A binder for this site on a fumarylacetoacetase-like C-terminal domain-containing protein from Halobacteria faces a mixed chemical problem. It must cover aromatic and aliphatic side chains, many of them on loops, while accommodating the charges and backbone polar groups among them. All structures and binding outcomes here were computational predictions, and none was measured.

Target sequence: MRSLDIDSIGTFVALGGTFSSHQAEKDRTYRWPDFWTLPDAAVISGGDAVVLPPEVDAVNPGAELTAVIGTDIHRASEEEAWDAIEGFTISNDVTATGDWPGWSDPDHPMITGVGYKCLATFSPIRREVTPKRDRSHYQDLSVKVTVDGETSVSGSTSQMDFSIPEMVSFASNVTPLRENDVVALGDPGEPSVTLDEADSVTCSIESVGELTNEVHRL

Starting 68-residue minibinder: MKFDTFDEAVDGFDDLMGKGIKTYKEAVEVYNATYEFWDKNYNDLTKAQVFKTLRMLHTLHLLILKLQ

Computed backbone of the complex, before any changes:
């Protein structure tokens, strides 16, 4: 099992609106994923701390199956996109959700970018790359988040409204994907336990592994 | 700033990218207007318009990070 070089990730893509649990709680149906990227300044590995600045009072976790790209693709077909995936890891979509004094419009905070997901340490990723299995393997994998040992999210990849080849092909149509780039495929939904007062968070995906980070408030 | 149509969003993006010097504030204003347009309209866009809009958002996001 190889180790991901997080300092060499060229593009860290995140997709949103990909799980049926999110769409069922909204007034609209997502026909296309949301797309954003995480800056390298936000990325940490397992064992590092998620650091909550004093101005951020509400913080959610989100366990995401994350594709690791092994071969360069751009505007790829679904088959080309699947073939380009080396394997899978886990990322945590750490999100500031409360009253957050950013430089963007506080009444209409950006959901994809500059604001509440791009804070330093808010993009933990597991360094171990689990080798790719047949696509059917990923149809129903347990996805869980525990916060200080308490279950916060319990979902499954069966809730994804798009196939993995569809999502990676889609991402490659927005931006070229190169070897060592990653695509986070979305998370199952609303956590029942948040990171606001947490000491530790663990994201677990069946047969892929676990990602654990300490949580420190400044 | 607000874009009501895809053509307005493309024009706003092209106007910004055509400037010799771009400021952080200008980039954020175009980004927010483009994102609001996307959020309101993504189900009504053609496939080509979806990808053009997302590529504009991606370019604007990278520009904003550079200008910070």
């Amino acid at each position: 099992m190889r180790s991901l070089d997080i300092d060499s990730i060229g593009t860290f893509v995140a997709l949103g609106g990909t799980f049926s649990s999110h769409q069922a709680e909204k007034d609209r149906t997502y026909r296309w994923p949301d797309f954003w990227t995480l800056p390298d300044a936000a990325v940490i590995s397992g064992g590092d701390a998620v650091v909550l600045p004093p101005e951020v009072d509400a913080v959610n976790p989100g366990a995401e199956l994350t594709a690791v790209i092994g071969t360069d693709i751009h505007r790829a077909s679904e088959e080309e996109a699947w073939d380009a995936i080396e394997g899978f890891t886990i990322s945590n979509d750490v999100t500031a959700t409360g009253d957050w004094p950013g430089w963007s419009d506080p009444d209409h905070p950006m959901i994809t970018g500059v604001g509440y997901k791009c804070l330093a340490t808010f993009s933990p990723i597991r360094r171990e790359v689990t080798p790719k299995r047949d696509r059917s393997h990923y149809q129903d994998l347990s996805v869980k988040v525990t916060v200080d040992g308490e279950t916060s999210v319990s979902g499954s990849t069966s809730q994804m409204d798009f196939s993995i080849p569809e999502m990676v092909s889609f991402a490659s149509n927005v931006t070229p994907l190169r070897e060592n780039d990653v695509v986070a495929l979305g998370d199952p939904g609303e956590p029942s336990v948040t990171l606001d007062e947490a000491d530790s968070v663990t994201c677990s995906i069946e047969s892929v592994g676990e990602l654990t980070n300490e949580v420190h408030r400044l | 700033m607000k874009f009501d149509t895809f053509d307005e969003a493309v024009d706003g993006f092209d106007d910004l990218m055509g400037k010799g010097i771009k400021t952080y504030k200008e980039a954020v204003e175009v980004y927010n207007a483009t994102y609001e347009f996307w959020d309101k309209n993504y189900n009504d866009l053609t496939k080509a318009q979806v990808f053009k809009t997302l590529r504009m958002l991606h370019t604007l996001h990278l520009l904003i990070l550079k200008l910070q």

Each step made a mutation in the binder and compared the result with the incumbent, the best design up to that point.

## Step 1: R55Q

Binder R55, on helix 3, packed against target V174 and hydrogen-bonded to the backbone of target N173, close to the like charge of target R75. With R55Q, the design ranked far lower and was dropped. Glutamine kept both contacts and removed the apparent repulsion, so the contacts did not explain the fall.

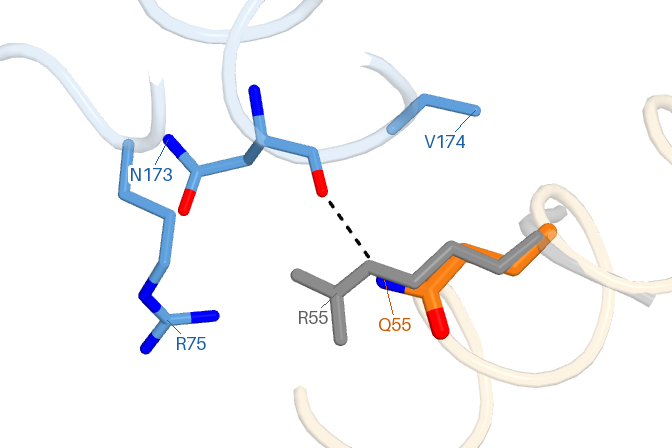
R55Q beside target R75, N173 and V174, with the old side chain in gray, the new one in orange and target residues in blue. Dashes in these pictures mark polar contacts in a single prediction; some don't hold up in repeat predictions, and the text doesn't count them.

## Step 2: L62F

Further along helix 3, L62 only grazed target T37. L62F made binding less likely, by the model, and was not kept. Phenylalanine also just brushed T37, although binder H58 gained packing on target T175. The larger ring apparently found little extra surface to cover.

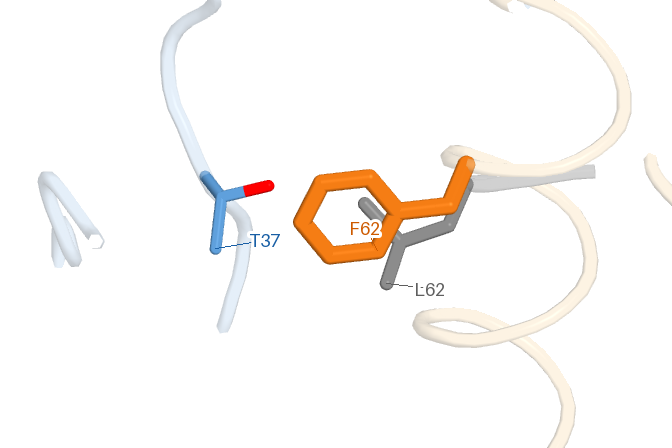
L62F and target T37.

## Step 3: V50H

Binder V50, early in helix 3, lay against target W32. The V50H variant ranked below the incumbent and was discarded. Histidine still packed on W32, but nearby hydrogen bonds were rearranged: new ones formed to target R31 and W32, while binder W38 lost its bond to target D34 and binder N43 its bond to the R31 backbone. A larger, more polar side chain may have fitted poorly against the indole.

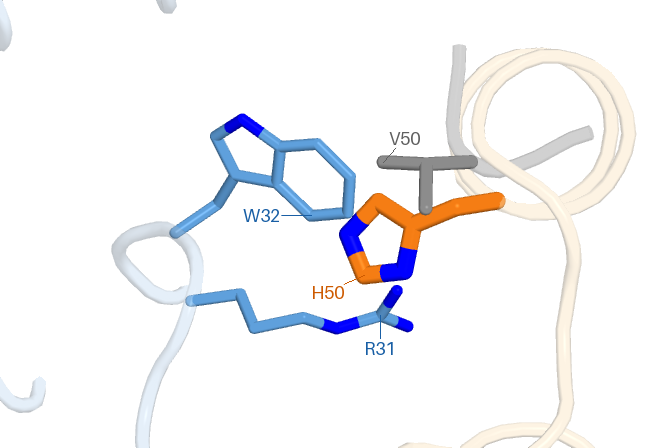
V50H with target R31 and W32.

## Step 4: V50R

V50R replaced the same valine on target W32 with a long, charged side chain. By the model, this design was much less likely to bind, and it too was dropped. It could not be placed reliably on the target. Together with the histidine result, this suggested a preference for something small and nonpolar here.

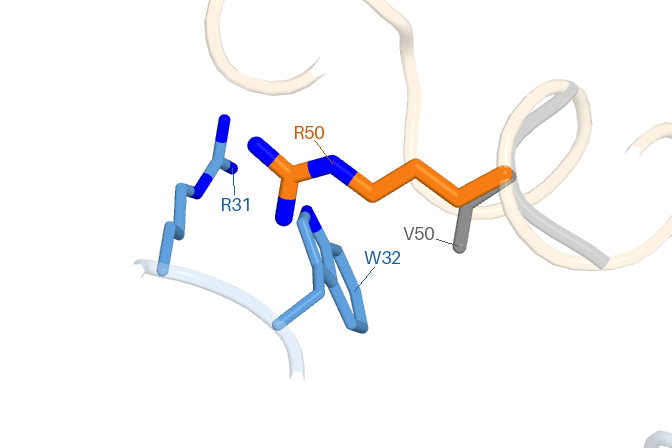
V50R laid onto the earlier design's pose, near target R31 and W32.

## Step 5: L54Y

On helix 3, L54 rested on target F170 and V174. L54Y ranked lower, leaving the incumbent in place. Tyrosine kept those partners, added packing on target D34 and F35, and hydrogen-bonded to the backbone of target P33. However, the binder shifted, gaining contacts around target D107, H108 and I111 while losing others, including the bond from binder W38 to D34. Making room for the ring probably cost more than the new contacts returned.

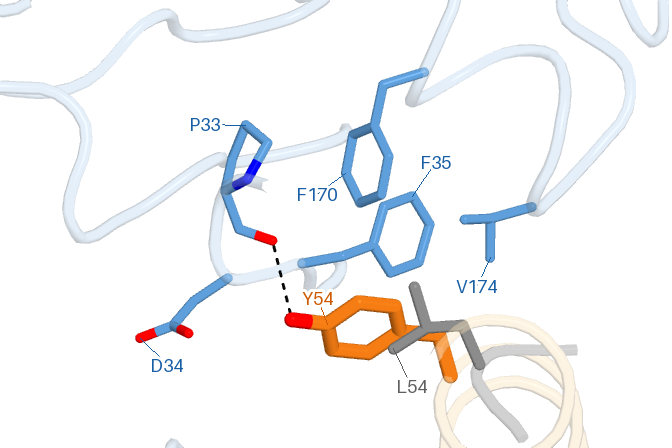
L54Y among target P33, D34, F35, F170 and V174.

## Step 6: H61R

H61, also on helix 3, made only glancing contact with target T37, T112, V114 and C118. The model judged H61R less likely to bind, and it was set aside. Arginine packed on target W36, and binder V50 reached target F170. The new charge found no salt-bridge partner, which may have been a liability in these uncharged surroundings.

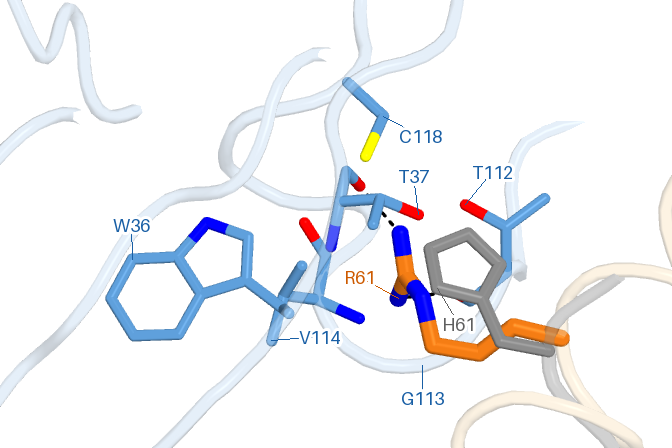
H61R with target W36, T37, T112, G113, V114 and C118.

## Step 7: L45K

L45 sat in the binder loop between helices 2 and 3 and had no consistent contact with the target. L45K fell far down the ranking and was rejected. No dependable complex was predicted. Lost contacts could not account for this, but the leucine may have supported the binder's own fold, a job for which charged lysine is poorly suited.

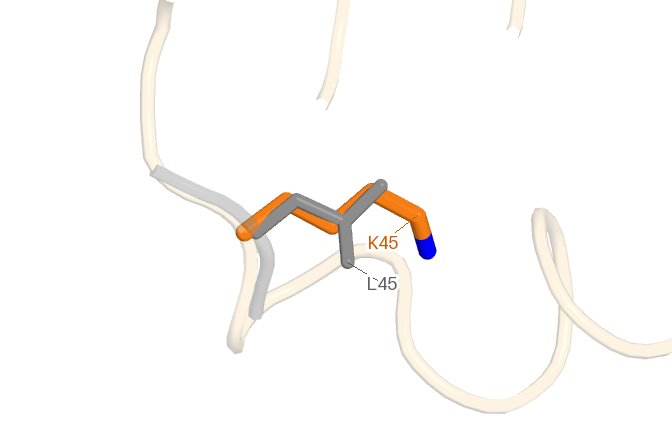
L45K, with no target residue close enough to be drawn.

## Step 8: L54I

L54I exchanged the leucine on target F170 and V174 for its isomer. It ranked far below the incumbent and was not retained. Isoleucine touched both residues and target F35 as well, but binder N43 lost its hydrogen bonds to the backbone of target T29 and R31. Isoleucine branches closer to the main chain and is somewhat less comfortable in a helix. As with tyrosine, shape seemed to matter more than extra contact.

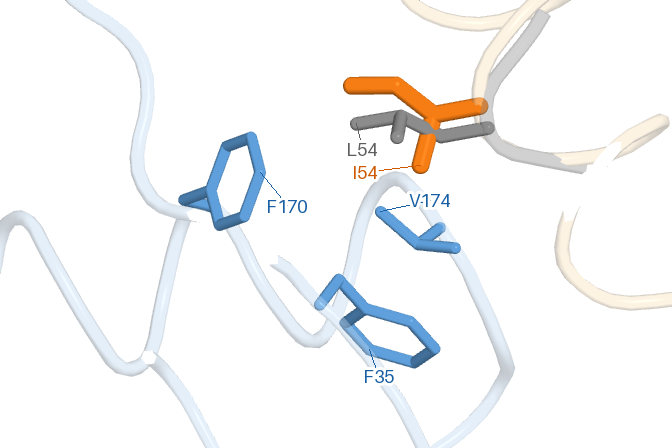
L54I against target F35, F170 and V174.

## Step 9: F51S

The ring of binder F51, on helix 3, covered target F170, N173 and V174. After F51S, binding was much less likely, by the model, and the incumbent stayed. The prediction gave no trustworthy placement, plausibly because small, polar serine left a largely hydrophobic patch uncovered.

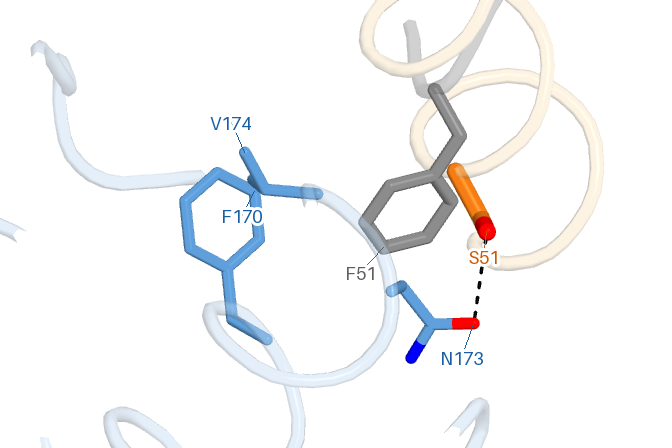
F51S with target F170, N173 and V174.

## Step 10: E36V

E36, on binder helix 2, had no lasting target partner. E36V ranked about level with the incumbent and was not adopted. Valine skimmed target I111, and binder F51 picked up packing on target W32. The position was probably too peripheral for this change in charge to matter.

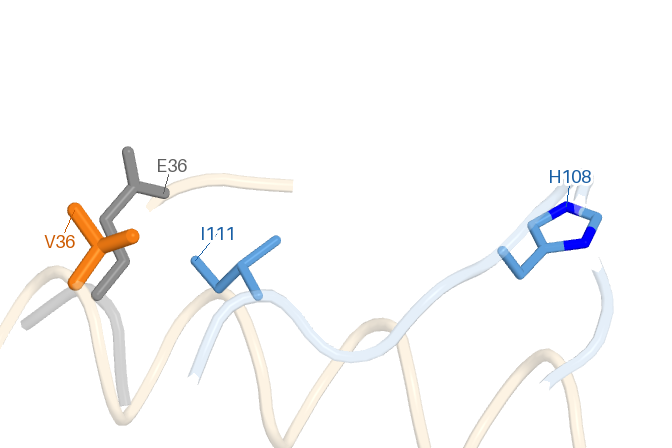
E36V near target H108 and I111.

## Step 11: I64V

Near the end of helix 3, I64 lightly touched target V114. I64V ranked higher and became the incumbent. The binder shifted, and both V64 and binder V28 packed on target I111. Across the interface, binder D39 lost its salt bridge to target R28, binder Y42 its packing on target Y30, and binder N43 its bond to the target T29 backbone. Trimming a methylene group may have let the helices settle around I111, outweighing those losses.

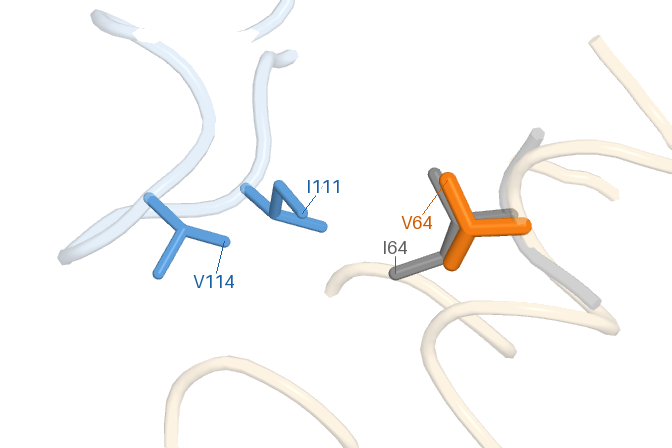
I64V with target I111 and V114.

## Step 12: N32F

In the new incumbent, N32 on helix 2 hydrogen-bonded to the backbone of target M110 and T112 and to the T112 side chain, and packed on target I111 and T112. N32F was less likely to bind, by the model, and was dropped. Phenylalanine kept the packing and reached target W103, but could not make the hydrogen bonds. Despite gains elsewhere, the ring was apparently a poor substitute for an amide that paired with the loop's polar groups.

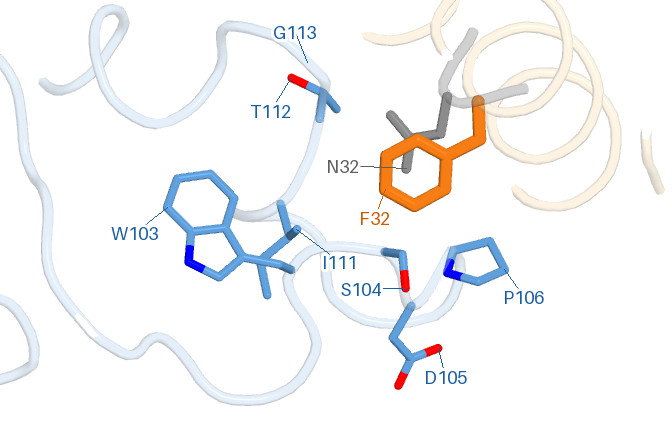
N32F with target W103, S104, D105, P106, I111, T112 and G113.

## Step 13: F51Q

F51Q put glutamine in place of the ring that covered target F170, N173 and V174. The design ranked much lower and was discarded. As with serine, the binder's position was left uncertain. A longer polar side chain was no remedy, suggesting that the patch needed a broad nonpolar face.

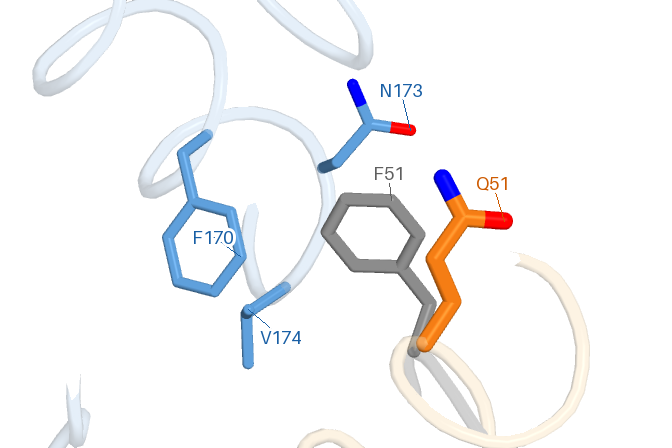
F51Q laid onto the earlier design's pose, beside target F170, N173 and V174.

## Step 14: L65Y

L65, near the binder's C-terminus, lay on target P39. L65Y left the ranking essentially unchanged, so leucine stayed. Tyrosine also packed on P39, and binder D39 and Y42 made contacts with target R28, including the salt bridge lost earlier. Either side chain seemed adequate to cover the proline.

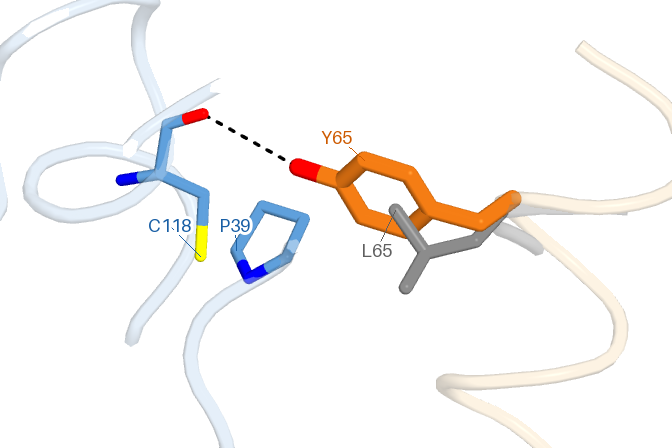
L65Y with target P39 and C118.

## Step 15: Y31D

In the incumbent, Y31 on helix 2 packed against target I111. The model rated Y31D far less likely to bind, and it was rejected. Aspartate scarcely reached I111, the binder moved, and binder W38 lost its hydrogen bond to target D34. A short, charged side chain was probably unable to replace the ring's cover of this hydrophobic residue.

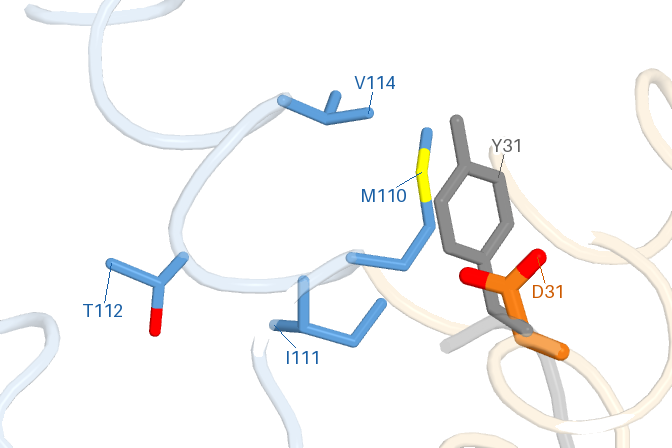
Y31D with target M110, I111, T112 and V114.

## Step 16: Y35W

One helical turn further on, binder Y35 rested on target G113. Y35W ranked above the incumbent and replaced it. Tryptophan kept that contact and extended to target D34 and V114, while binder R55 gained a hydrogen bond to the side chain of target N173. Glycine leaves room for a flat ring, and the larger indole likely used it to bridge separate stretches of the target chain.

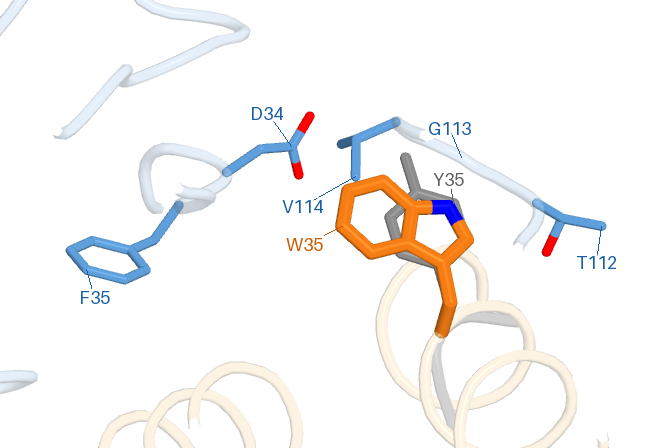
Y35W with target D34, F35, T112, G113 and V114.

## The resulting design

The best design carried I64V and Y35W. It ranked far higher than the start, and its interface was predicted with confidence.

Final sequence: MKFDTFDEAVDGFDDLMGKGIKTYKEAVEVYNATWEFWDKNYNDLTKAQVFKTLRMLHTLHLLVLKLQ

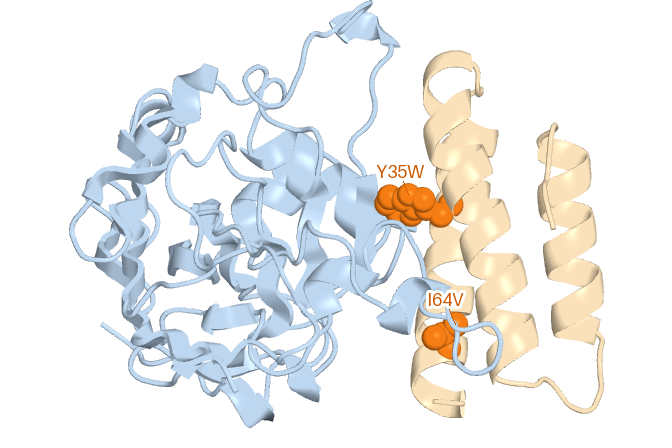
The whole final complex, with the target in pale blue, the binder in pale orange and side chains that differ from the start as orange spheres.

## What this target wants from a binder

On helix 3, the predictions favored closely fitted nonpolar side chains: F51 and L54 over target F170 and V174, and compact V50 against target W32. They also preferred R55 to glutamine beside target N173, despite the nearby target R75.

Around the target loop bearing I111, they favored aromatic Y31 and small V64 on the isoleucine, the N32 amide for backbone hydrogen bonds, and broad W35 across target D34, G113 and V114. Binder W38 and H58 supplied hydrogen bonds to target D34 and T175, though neither was mutated. Positions 36 and 65 tolerated the changes tried.

The predictions argued against polar or charged replacements at binder positions 31, 50 and 51, a positive charge at 45 or 61, reshaping L54, and phenylalanine at 32 or 62. Added contacts alone were a poor guide, and the model appeared to reward side chains whose shape and polarity matched the surface beneath them.